User: The target is a metallo-beta-lactamase domain-containing protein from Mesangiospermae, possibly just one domain of it.

Target sequence: QVIPLPVWHGQGYRSLGFRFGDICYISDVSDIPDETYKLLEDCQLLILDALRPDRSSSTHFGLPRALEEVRKIKPKRTLFTG

Starting antibody Fv, numbered sequentially along each chain: VH: QVQLQESGPGLVKPSETLSLTCTVSGGSISGLFSAWGWIRQPPGKGLEWIGSIYFPELTVYNPSLKSRVTISVDTSKNQFSLKMNSMTAADTAVYYCARLSDGGGPGEVNLGSEYFDYWGQGTLVTVSS VL: QSALTQPPSVSGAPGQRVAISCTGSSASIGAYTNVHWYQQLPRTAPKLLIYGNSNRPSGVPDRFSGSQSGTSASLVITGLQPEDEADYFCQSLDLSLDAGVFGTGTKVTVL

Backbone model:
């Protein structure tokens, strides 16, 4: 079963991450709505695409923001991809 | 091997600001996912985590100290620093810098698994009139 | 605030087994947080001894072992040697404080 994870991808645009049981995958994200954090609870593995070449872009997390989110979400493991 | 060395004044007057620097050799402070911390130990007492910095600028501080602590990085000198305002006699301690690791592979961050794998030798800071 | 609780001291004769407990709460020791151990020889900096509950870094003798169960962790030294006389500290992440916390420390004395 796949649970969609609403996120923002730039001003006025929405994108989706996906949750597969205890695994959460999020890419193309610039911000996470407050209500989406409820769907991220008890995440065991967070896969976060935050290593893109334009790490300071308005449409994607840079690495400092991505690490902030990891500390907020508190997954057991996080894998950064790019 | 990564090596860390603390430097700074050994004596600070009450109410003044402590400024310490940790010089890293044998490795880069600006590596992807590298993290660095400050820990202190009052004489004859235990260890207290002060704060950590994740390259390039994410800082996490001990809540009891957060209002008066700043940690920063100088990549050109391969150093990270601690500033602590409003020092009191209770802040007399040996101050250590250390590298934070989580045992994960490239691109991996493991919450709850972080430990200090390399430590500096420590520098005693005495707060006295 | 909350340090992990350790006994202030333990002692043993050379060759004996000693154990050091490290007690936390569900926020500091559990399924999601690992416990690490440091050895601090007299007048020296702490040195990593055990990480991830039970893993030994290269160069640490196998007479040191760690384990974790419930909200407690344990460091065991078998075949106690005179050079093991030191202070030992546990450490974990406290999820309620979002902060690294150290244990209160245990002095091991070799008789």
């Amino acid at each position: 079963q796949v649970i969609p994870l609403p996120v923002w991808h730039g001003q006025g645009y929405r994108s989706l991450g996906f949750r597969f049981g205890d695994i959460c995958y999020i890419s193309d994200v610039s911000d996470i709505p407050d209500e989406t954090y409820k769907l991220l609870e008890d995440c065991q593995l967070l896969i976060l695409d935050a290593l893109r070449p334009d790490r300071s872009s308005s449409t994607h997390f840079g690495l400092p923001r991505a690490l902030e989110e990891v500390r907020k979400i508190k997954p057991k493991r996080t894998l950064f991809t790019g | 091997q990564v090596q860390l060395q603390e430097s700074g004044p050994g004596l600070v007057k009450p109410s003044e600001t402590l400024s310490l620097t940790c010089t890293v050799s044998g490795g880069s402070i600006s590596g992807l996912f590298s993290a660095w911390g400050w820990i202190r130990q009052p004489p004859g007492k235990g260890l207290e985590w002060i704060g950590s910095i994740y390259f390039p600028e994410l800082t996490v501080y001990n809540p009891s100290l957060k209002s008066r602590v700043t940690i920063s990085v100088d990549t050109s000198k391969n150093q990270f620093s601690l500033k602590m305002n409003s020092m009191t006699a209770a802040d007399t301690a040996v101050y250590y810098c250390a590298r934070l690791s989580d045992g994960g592979g490239p691109g991996e961050v493991n919450l709850g698994s972080e430990y200090f794998d390399y430590w500096g030798q420590g520098t005693l800071v005495t707060v006295s009139s | 605030q909350s340090a992990l609780t350790q006994p202030p001291s333990v002692s043993g004769a050379p060759g004996q087994r000693v154990a050091i407990s490290c007690t936390g709460s569900s926020a500091s020791i559990g399924a999601y947080t690992n416990v690490h151990w440091y050895q601090q020889l007299p007048r020296t900096a702490p040195k990593l001894l055990i990480y991830g509950n039970s893993n030994r870094p290269s160069g640490v003798p196998d007479r040191f072992s760690g384990s974790q169960s419930g909200t407690s962790a344990s460091l065991v030294i078998t075949g106690l040697q005179p050079e093991d006389e030191a202070d030992y500290f546990c450490q974990s992440l406290d999820l309620s404080l979002d902060a690294g916390v150290f244990g209160t420390g245990t002095k091991v004395t070799v008789l």

Reply: All the structures and outcomes here are computed predictions, and none has been tested by experiment.

User: The first round makes VH L58F and V60I in CDR-H2. What happens?

Reply: The starting design has no reliable placement on the target, so Leu58 and Val60 have no known partners. The pair is expected to hurt. These larger hydrophobic side chains leave the antibody unplaced, and the start remains the running best.

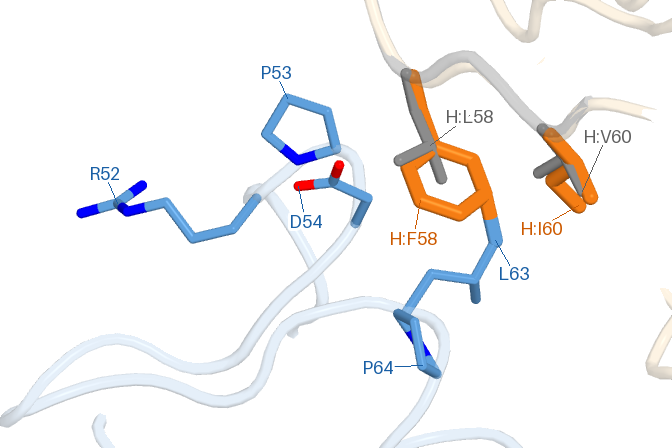
VH L58F and V60I near target Arg52, Leu63 and Pro64, with the old binder overlaid on the new pose, old side chains gray, new ones orange and target residues blue. Here and below, any dashes link polar atoms that lie close in one sampled model; the text counts only contacts that most of the models share.

User: What about VH F33L in CDR-H1, with G107E and L111W in CDR-H3?

Reply: None of the old residues has a dependable contact. Predicted binding is weaker, and the pose stays uncertain, so there is no interface to explain why.

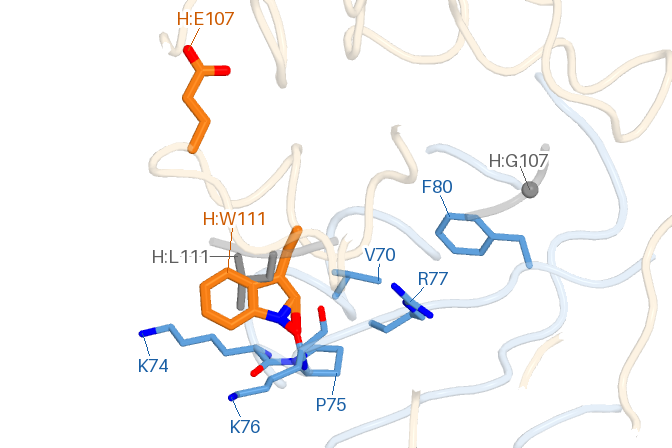
VH L111W and G107E with target Val70, Lys74, Lys76 and Phe80.

User: And VL L95I with D98K, in CDR-L3?

Reply: Leu95 and Asp98 have no established partners. The variant ranks worse. Reshaping one side chain and reversing the other's charge yields no credible docking.

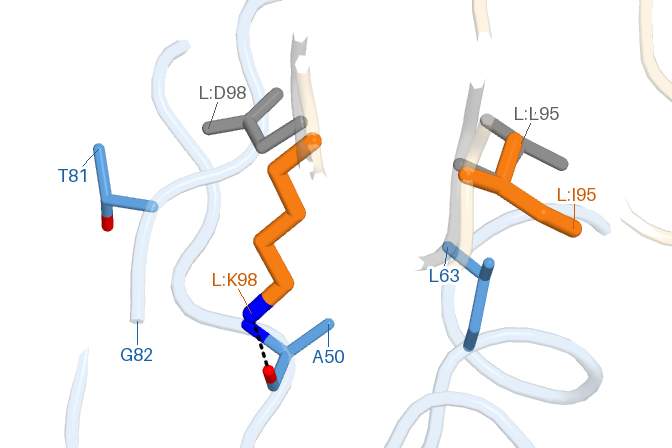
VL D98K and L95I near target Ala50, Leu63 and Thr81, with the old binder overlaid on the new pose.

User: Next come VH N110W and E114Q in CDR-H3, plus VL Y32S in CDR-L1.

Reply: Contacts for Asn110, Glu114 and Tyr32 are unknown. The predicted effect is negative, and the complex is still too uncertain to interpret.

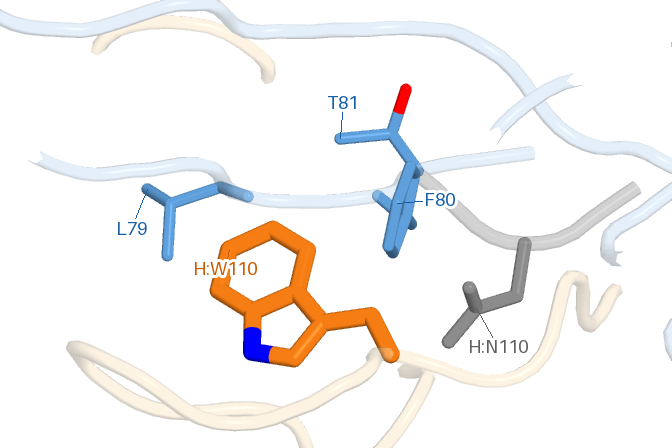
VH N110W near target Leu79, Phe80 and Thr81, with the old binder overlaid on the new pose.

User: How does VH E114T with VL Y32R fare?

Reply: Again, neither original residue has a defined contact. This is predicted to impair binding. The Fv becomes more positively charged but finds no definite site.

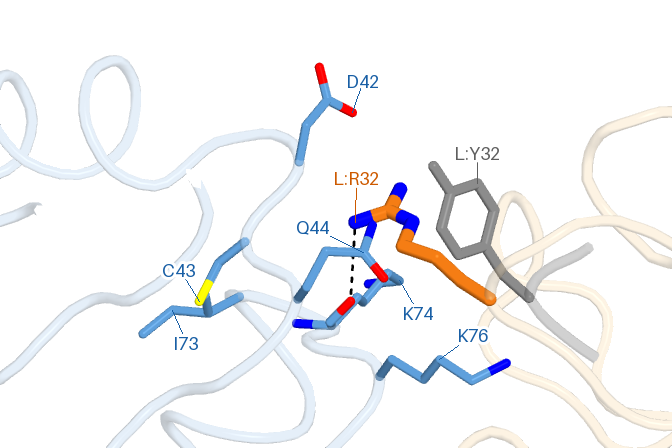
VL Y32R with target Asp42, Cys43, Lys74 and Lys76.

User: What if VH takes G107N and N110G?

Reply: Gly107 and Asn110 have no assignable partners. Swapping them is expected to hurt, and moving the flexible glycine along the loop settles no pose.

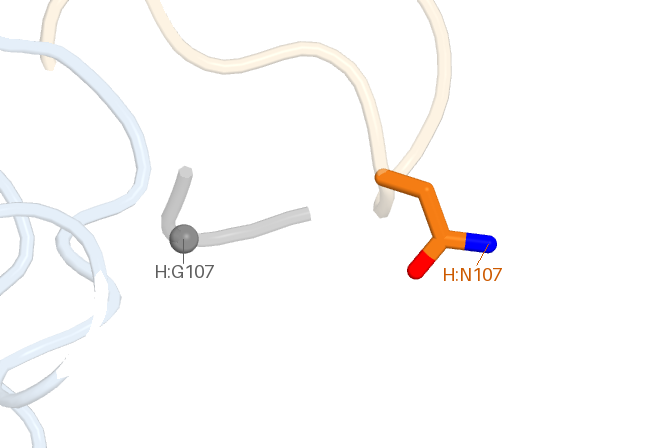
VH G107N, with the old binder overlaid on the new pose and no target residue close enough to draw.

User: And VH G107L with L111D?

Reply: What Gly107 and Leu111 touch is unresolved. Predicted binding weakens, with no trustworthy contacts to account for it.

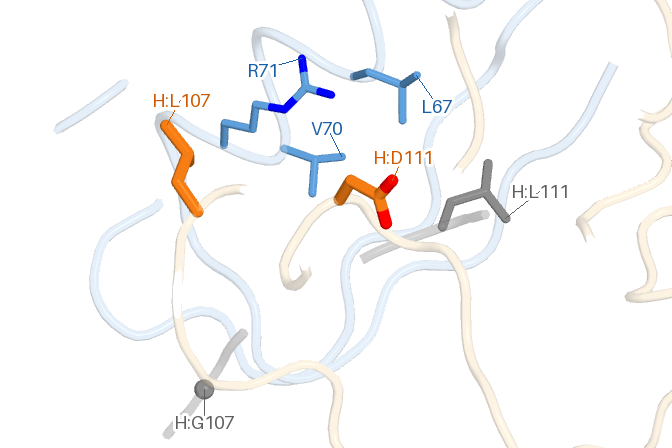
VH L111D and G107L near target Leu67, Val70 and Arg71, with the old binder overlaid on the new pose.

User: What do VH P56A and G105P do?

Reply: Neither Pro56 in CDR-H2 nor Gly105 in CDR-H3 has a known contact. The design ranks worse. These replacements should loosen one loop and stiffen the other, but placement remains unclear.

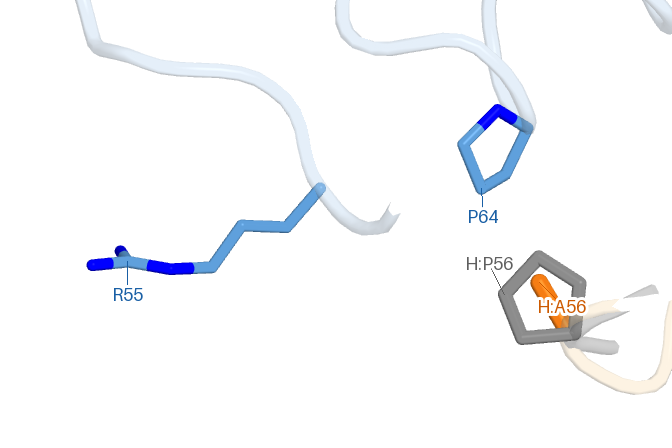
VH P56A with target Arg55 and Pro64.

User: Now VH L32F, F55M and N110Q, one in each CDR?

Reply: Leu32, Phe55 and Asn110 cannot be placed against the target. The predicted effect is negative, and these fairly conservative replacements produce no convincing interface.

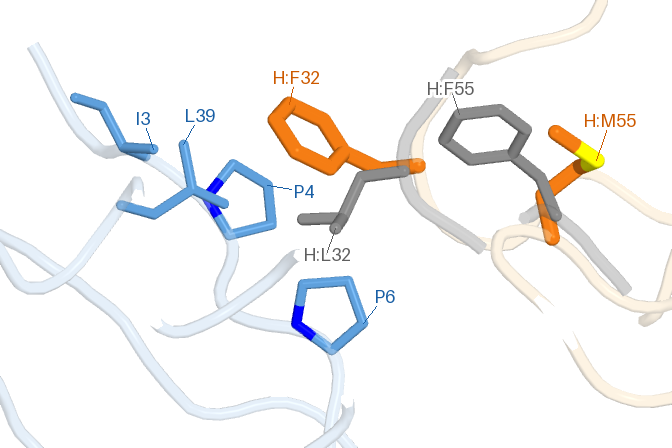
VH L32F and F55M near target Ile3, Pro4, Pro6 and Leu39, with the old binder overlaid on the new pose.

User: How about VH Y54K with G107A?

Reply: Tyr54, in CDR-H2, and Gly107 have no reliable partners. The combination is predicted to impair binding, again without a settled pose. The start is still the running best.

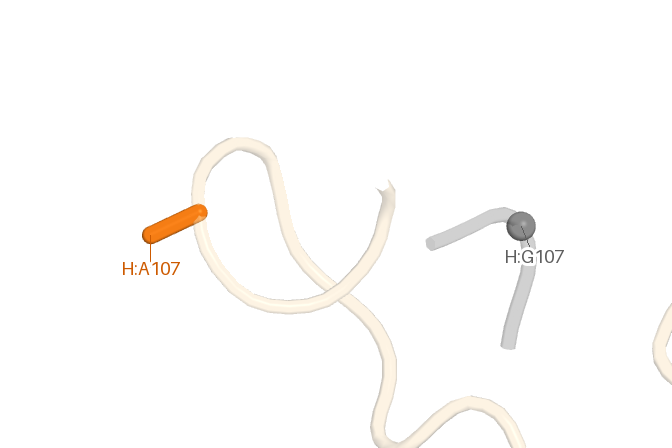
VH G107A, with the old binder overlaid on the new pose and no target residue within drawing range.

User: What about VH V109Y and N110E, together with VL Y32R?

Reply: Val109, Asn110 and Tyr32 have no defined contacts beforehand. Predicted binding is far stronger, and this becomes the running best.

The antibody now has a definite pose. VH Tyr109 lies against target Leu67 and Val70 on a helix and Phe80 on a strand, while its backbone hydrogen-bonds to that of target Thr78. VH Glu110 forms a salt bridge with target Lys76. VL Arg32 rests against target Asp42 and hydrogen-bonds to the backbone of Asp42, Cys43 and Lys74.

A large ring probably covers this hydrophobic patch better than valine can, and arginine has the reach and donors to engage backbone carbonyls in the target's loops. No single replacement can take the credit, though. Y32R ranks worse when paired with VH E114T, so its value may depend on its company.

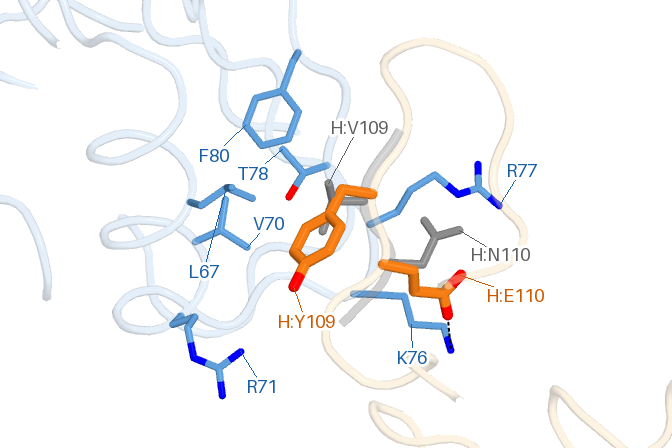
VH V109Y and N110E with target Leu67, Val70, Lys76, Thr78 and Phe80.

User: On that design, what do VH L58F and L111M do?

Reply: Leu58 touches target Leu67 and Glu68, and Leu111 touches target Arg71 and Lys74. The pair is expected to help and is carried into the running best.

Phe58 keeps the leucine's partners and adds target Pro64 and Arg71, while Met111 retains the same neighbors. VH Phe33 also gains contact with target Leu51, and VH Tyr109 gains a hydrogen bond to target Arg71. The broader ring plausibly covers more of the helix, although its effect cannot be separated from the methionine's. L58F ranks worse alongside V60I in the first round, so it may need an established pose or a different partner.

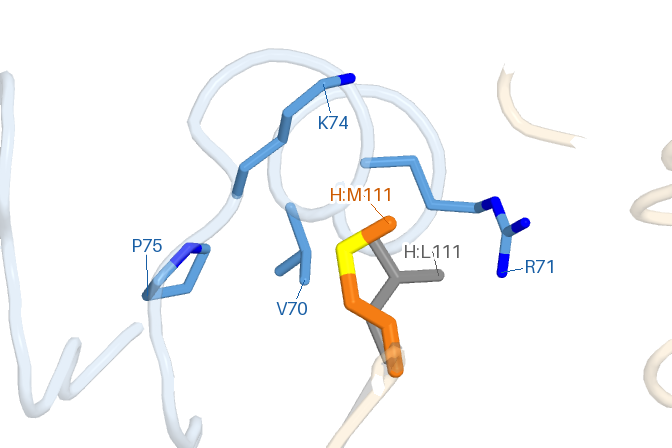
VH L111M with target Val70, Arg71, Lys74 and Pro75.

User: Then VH V60I with E108D?

Reply: Val60 sits against target Arg71, and Glu108 in CDR-H3 against target Leu79. The variant ranks far worse and is dropped. It no longer docks reliably. Isoleucine may crowd the arginine, or the shorter aspartate may fit poorly beside the strand. Both rounds containing V60I go badly, but neither tests it alone.

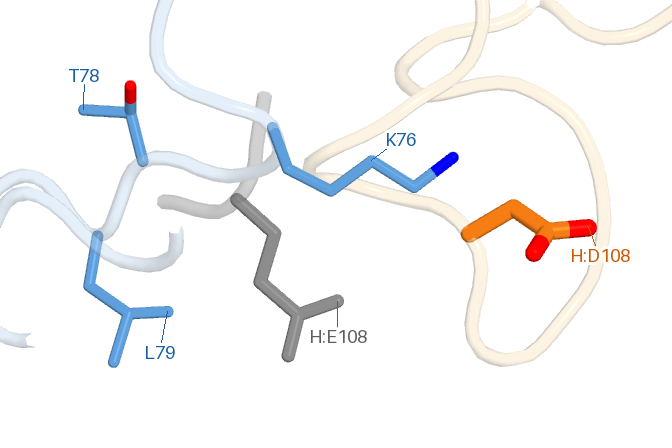
VH E108D near target Lys76, Thr78 and Leu79, with the variant overlaid on the earlier design's pose.

User: What of VH F33W and VL G100L?

Reply: VH Phe33 contacts target Leu51, Leu63 and Phe80, while VL Gly100 in CDR-L3 has no consistent partner. Predicted binding is about unchanged, so the running best stays.

Trp33 keeps Leu63 and Phe80 but loses Leu51, and neighboring VH Leu32 picks up target Pro53. VL Leu100 makes no lasting contact either. The patch seems to accept a larger aromatic ring without rewarding it.

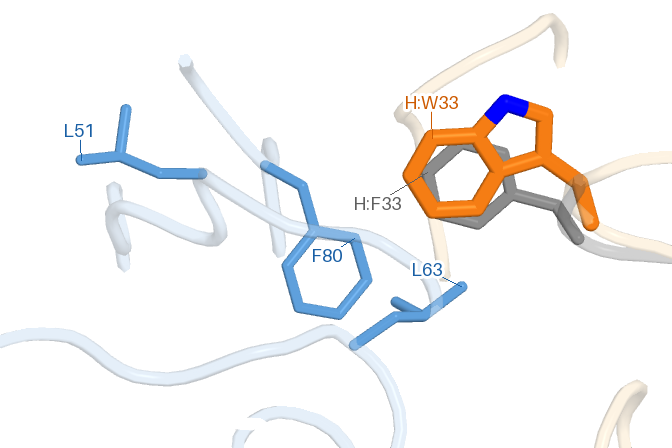
VH F33W with target Leu51, Leu63 and Phe80.

User: And VH F55A with P56A?

Reply: Phe55 only grazes target Leu63, and Pro56 just brushes target Pro64. The predicted effect is positive, and both alanines join the running best.

Ala55 still grazes Leu63, Ala56 has no stable contact, and VH Phe33 loses its contact with target Phe80. The contacts do not explain the gain. Removing bulk and rigidity might let CDR-H2 settle more easily, but P56A also appears in the unfavorable pairing with G105P, so it is no general remedy.

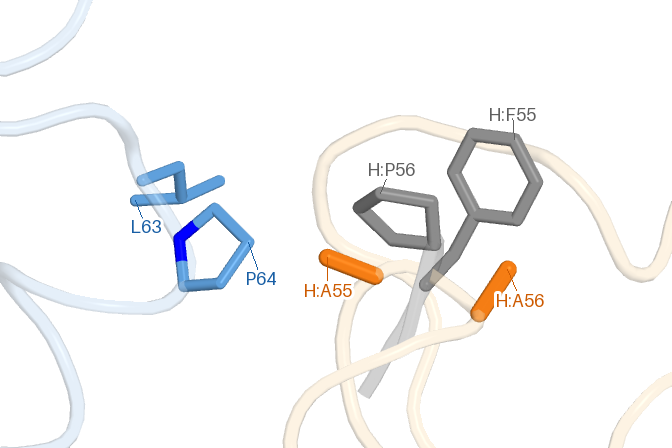
VH F55A and P56A with target Leu63 and Pro64.

User: How do VH G107E and M111Q with VL R32I fare?

Reply: VH Gly107 makes a backbone hydrogen bond with the backbone of target Phe80, and VH Met111 lies along target Val70, Arg71 and Lys74. VL Arg32 bonds to the target backbone at Asp42, Cys43 and Lys74. This set is predicted to impair binding severely and is not kept.

The pose becomes unreliable. Isoleucine cannot supply arginine's side-chain hydrogen bonds, glutamine is more polar than methionine, and glutamate may not fit where glycine meets the strand. Any of these could be responsible.

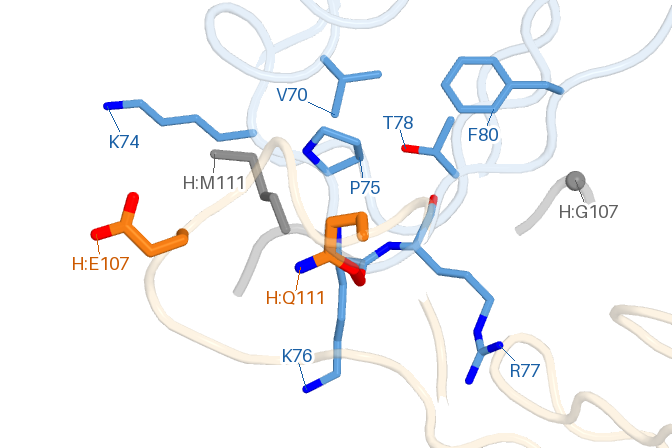
VH M111Q and G107E with target Val70, Lys74, Thr78 and Phe80.

User: What about VH F33S and E57F, plus VL L95I?

Reply: VH Phe33 covers target Leu51 and Leu63, VH Glu57 in CDR-H2 meets target Pro64, and VL Leu95 has only a glancing contact with target Lys74. Predicted binding is much weaker, so the running best stands.

No dependable pose remains. Small, polar serine would leave the leucines uncovered, which fits the apparent tolerance for tryptophan there, but the other replacements may contribute.

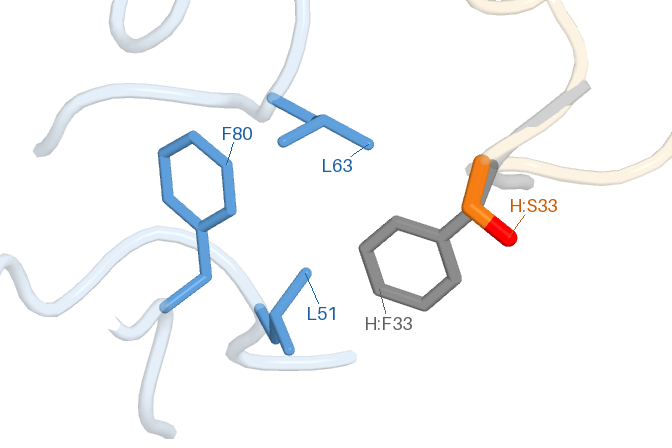
VH F33S near target Leu51, Leu63 and Phe80, with the variant overlaid on the earlier design's pose.

User: And VH F58M and E108T with VL D98Q?

Reply: VH Phe58 spans target Pro64, Leu67, Glu68 and Arg71. VH Glu108 lightly touches target Thr78 and Leu79, and VL Asp98 forms a salt bridge with target Arg71. The combination is expected to hurt badly and is set aside.

The docking is again uncertain. Losing both a flat ring and a negative charge beside Arg71 is a plausible cause, though a role for Thr108 cannot be excluded.

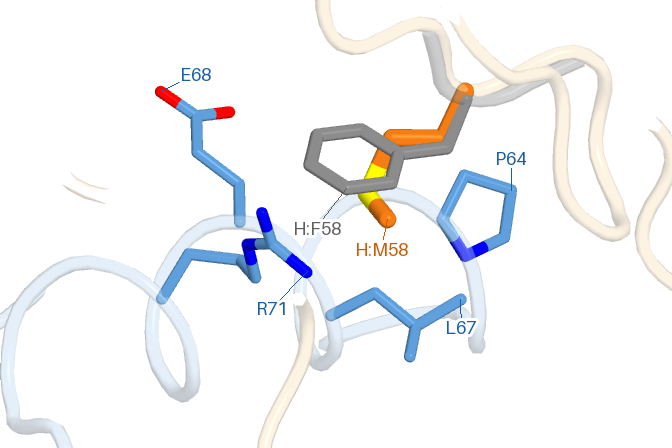
VH F58M near target Pro64, Leu67, Glu68 and Arg71, with the variant overlaid on the earlier design's pose.

User: Which design is best overall?

Reply: It is the one carrying VH F55A, P56A, L58F, V109Y, N110E and L111M, with VL Y32R. It ranks far better than the start, and its interface is predicted with moderate confidence.

Final sequence: VH: QVQLQESGPGLVKPSETLSLTCTVSGGSISGLFSAWGWIRQPPGKGLEWIGSIYAAEFTVYNPSLKSRVTISVDTSKNQFSLKMNSMTAADTAVYYCARLSDGGGPGEYEMGSEYFDYWGQGTLVTVSS VL: QSALTQPPSVSGAPGQRVAISCTGSSASIGARTNVHWYQQLPRTAPKLLIYGNSNRPSGVPDRFSGSQSGTSASLVITGLQPEDEADYFCQSLDLSLDAGVFGTGTKVTVL

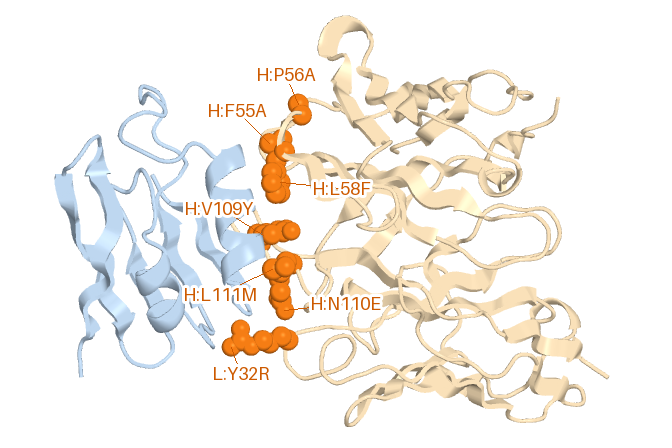
The whole final complex, with the target pale blue, the binder pale orange and side chains that differ from the start as orange spheres.

User: What does this target want from a binder?

Reply: The predictions favor aromatic cover for the target's helix from Leu63 to Arg71 and the hydrophobic surface beside it. VH Tyr109 lies over Leu67, Val70 and Phe80, VH Phe58 and Tyr54 sit along the helix, and VH Phe33 covers Leu51 and Leu63. VH Met111 adds a flexible, nonpolar side chain against Val70, Arg71 and Lys74.

They also favor acids facing the target's basic residues. VH Glu114 and VL Asp98 pair with Arg71, which also hydrogen-bonds to VH Tyr54 and Tyr109, and VH Glu110 pairs with Lys76. The target's backbone matters too: VH Gly107 and Tyr109 bond to the strand at Phe80 and Thr78, while VL Arg32 supplies a long hydrogen-bond donor to the loops at Asp42, Cys43 and Lys74. At the edge, alanines suit VH 55 and 56.

Because the replacements come in groups, the cautions are tentative. The predictions disfavor combinations that remove the rings at VH 33 or 58, strip the acids near target Arg71, replace VH Gly107 or VL Arg32, make VH 111 polar, or alter VH Val60 or Glu108.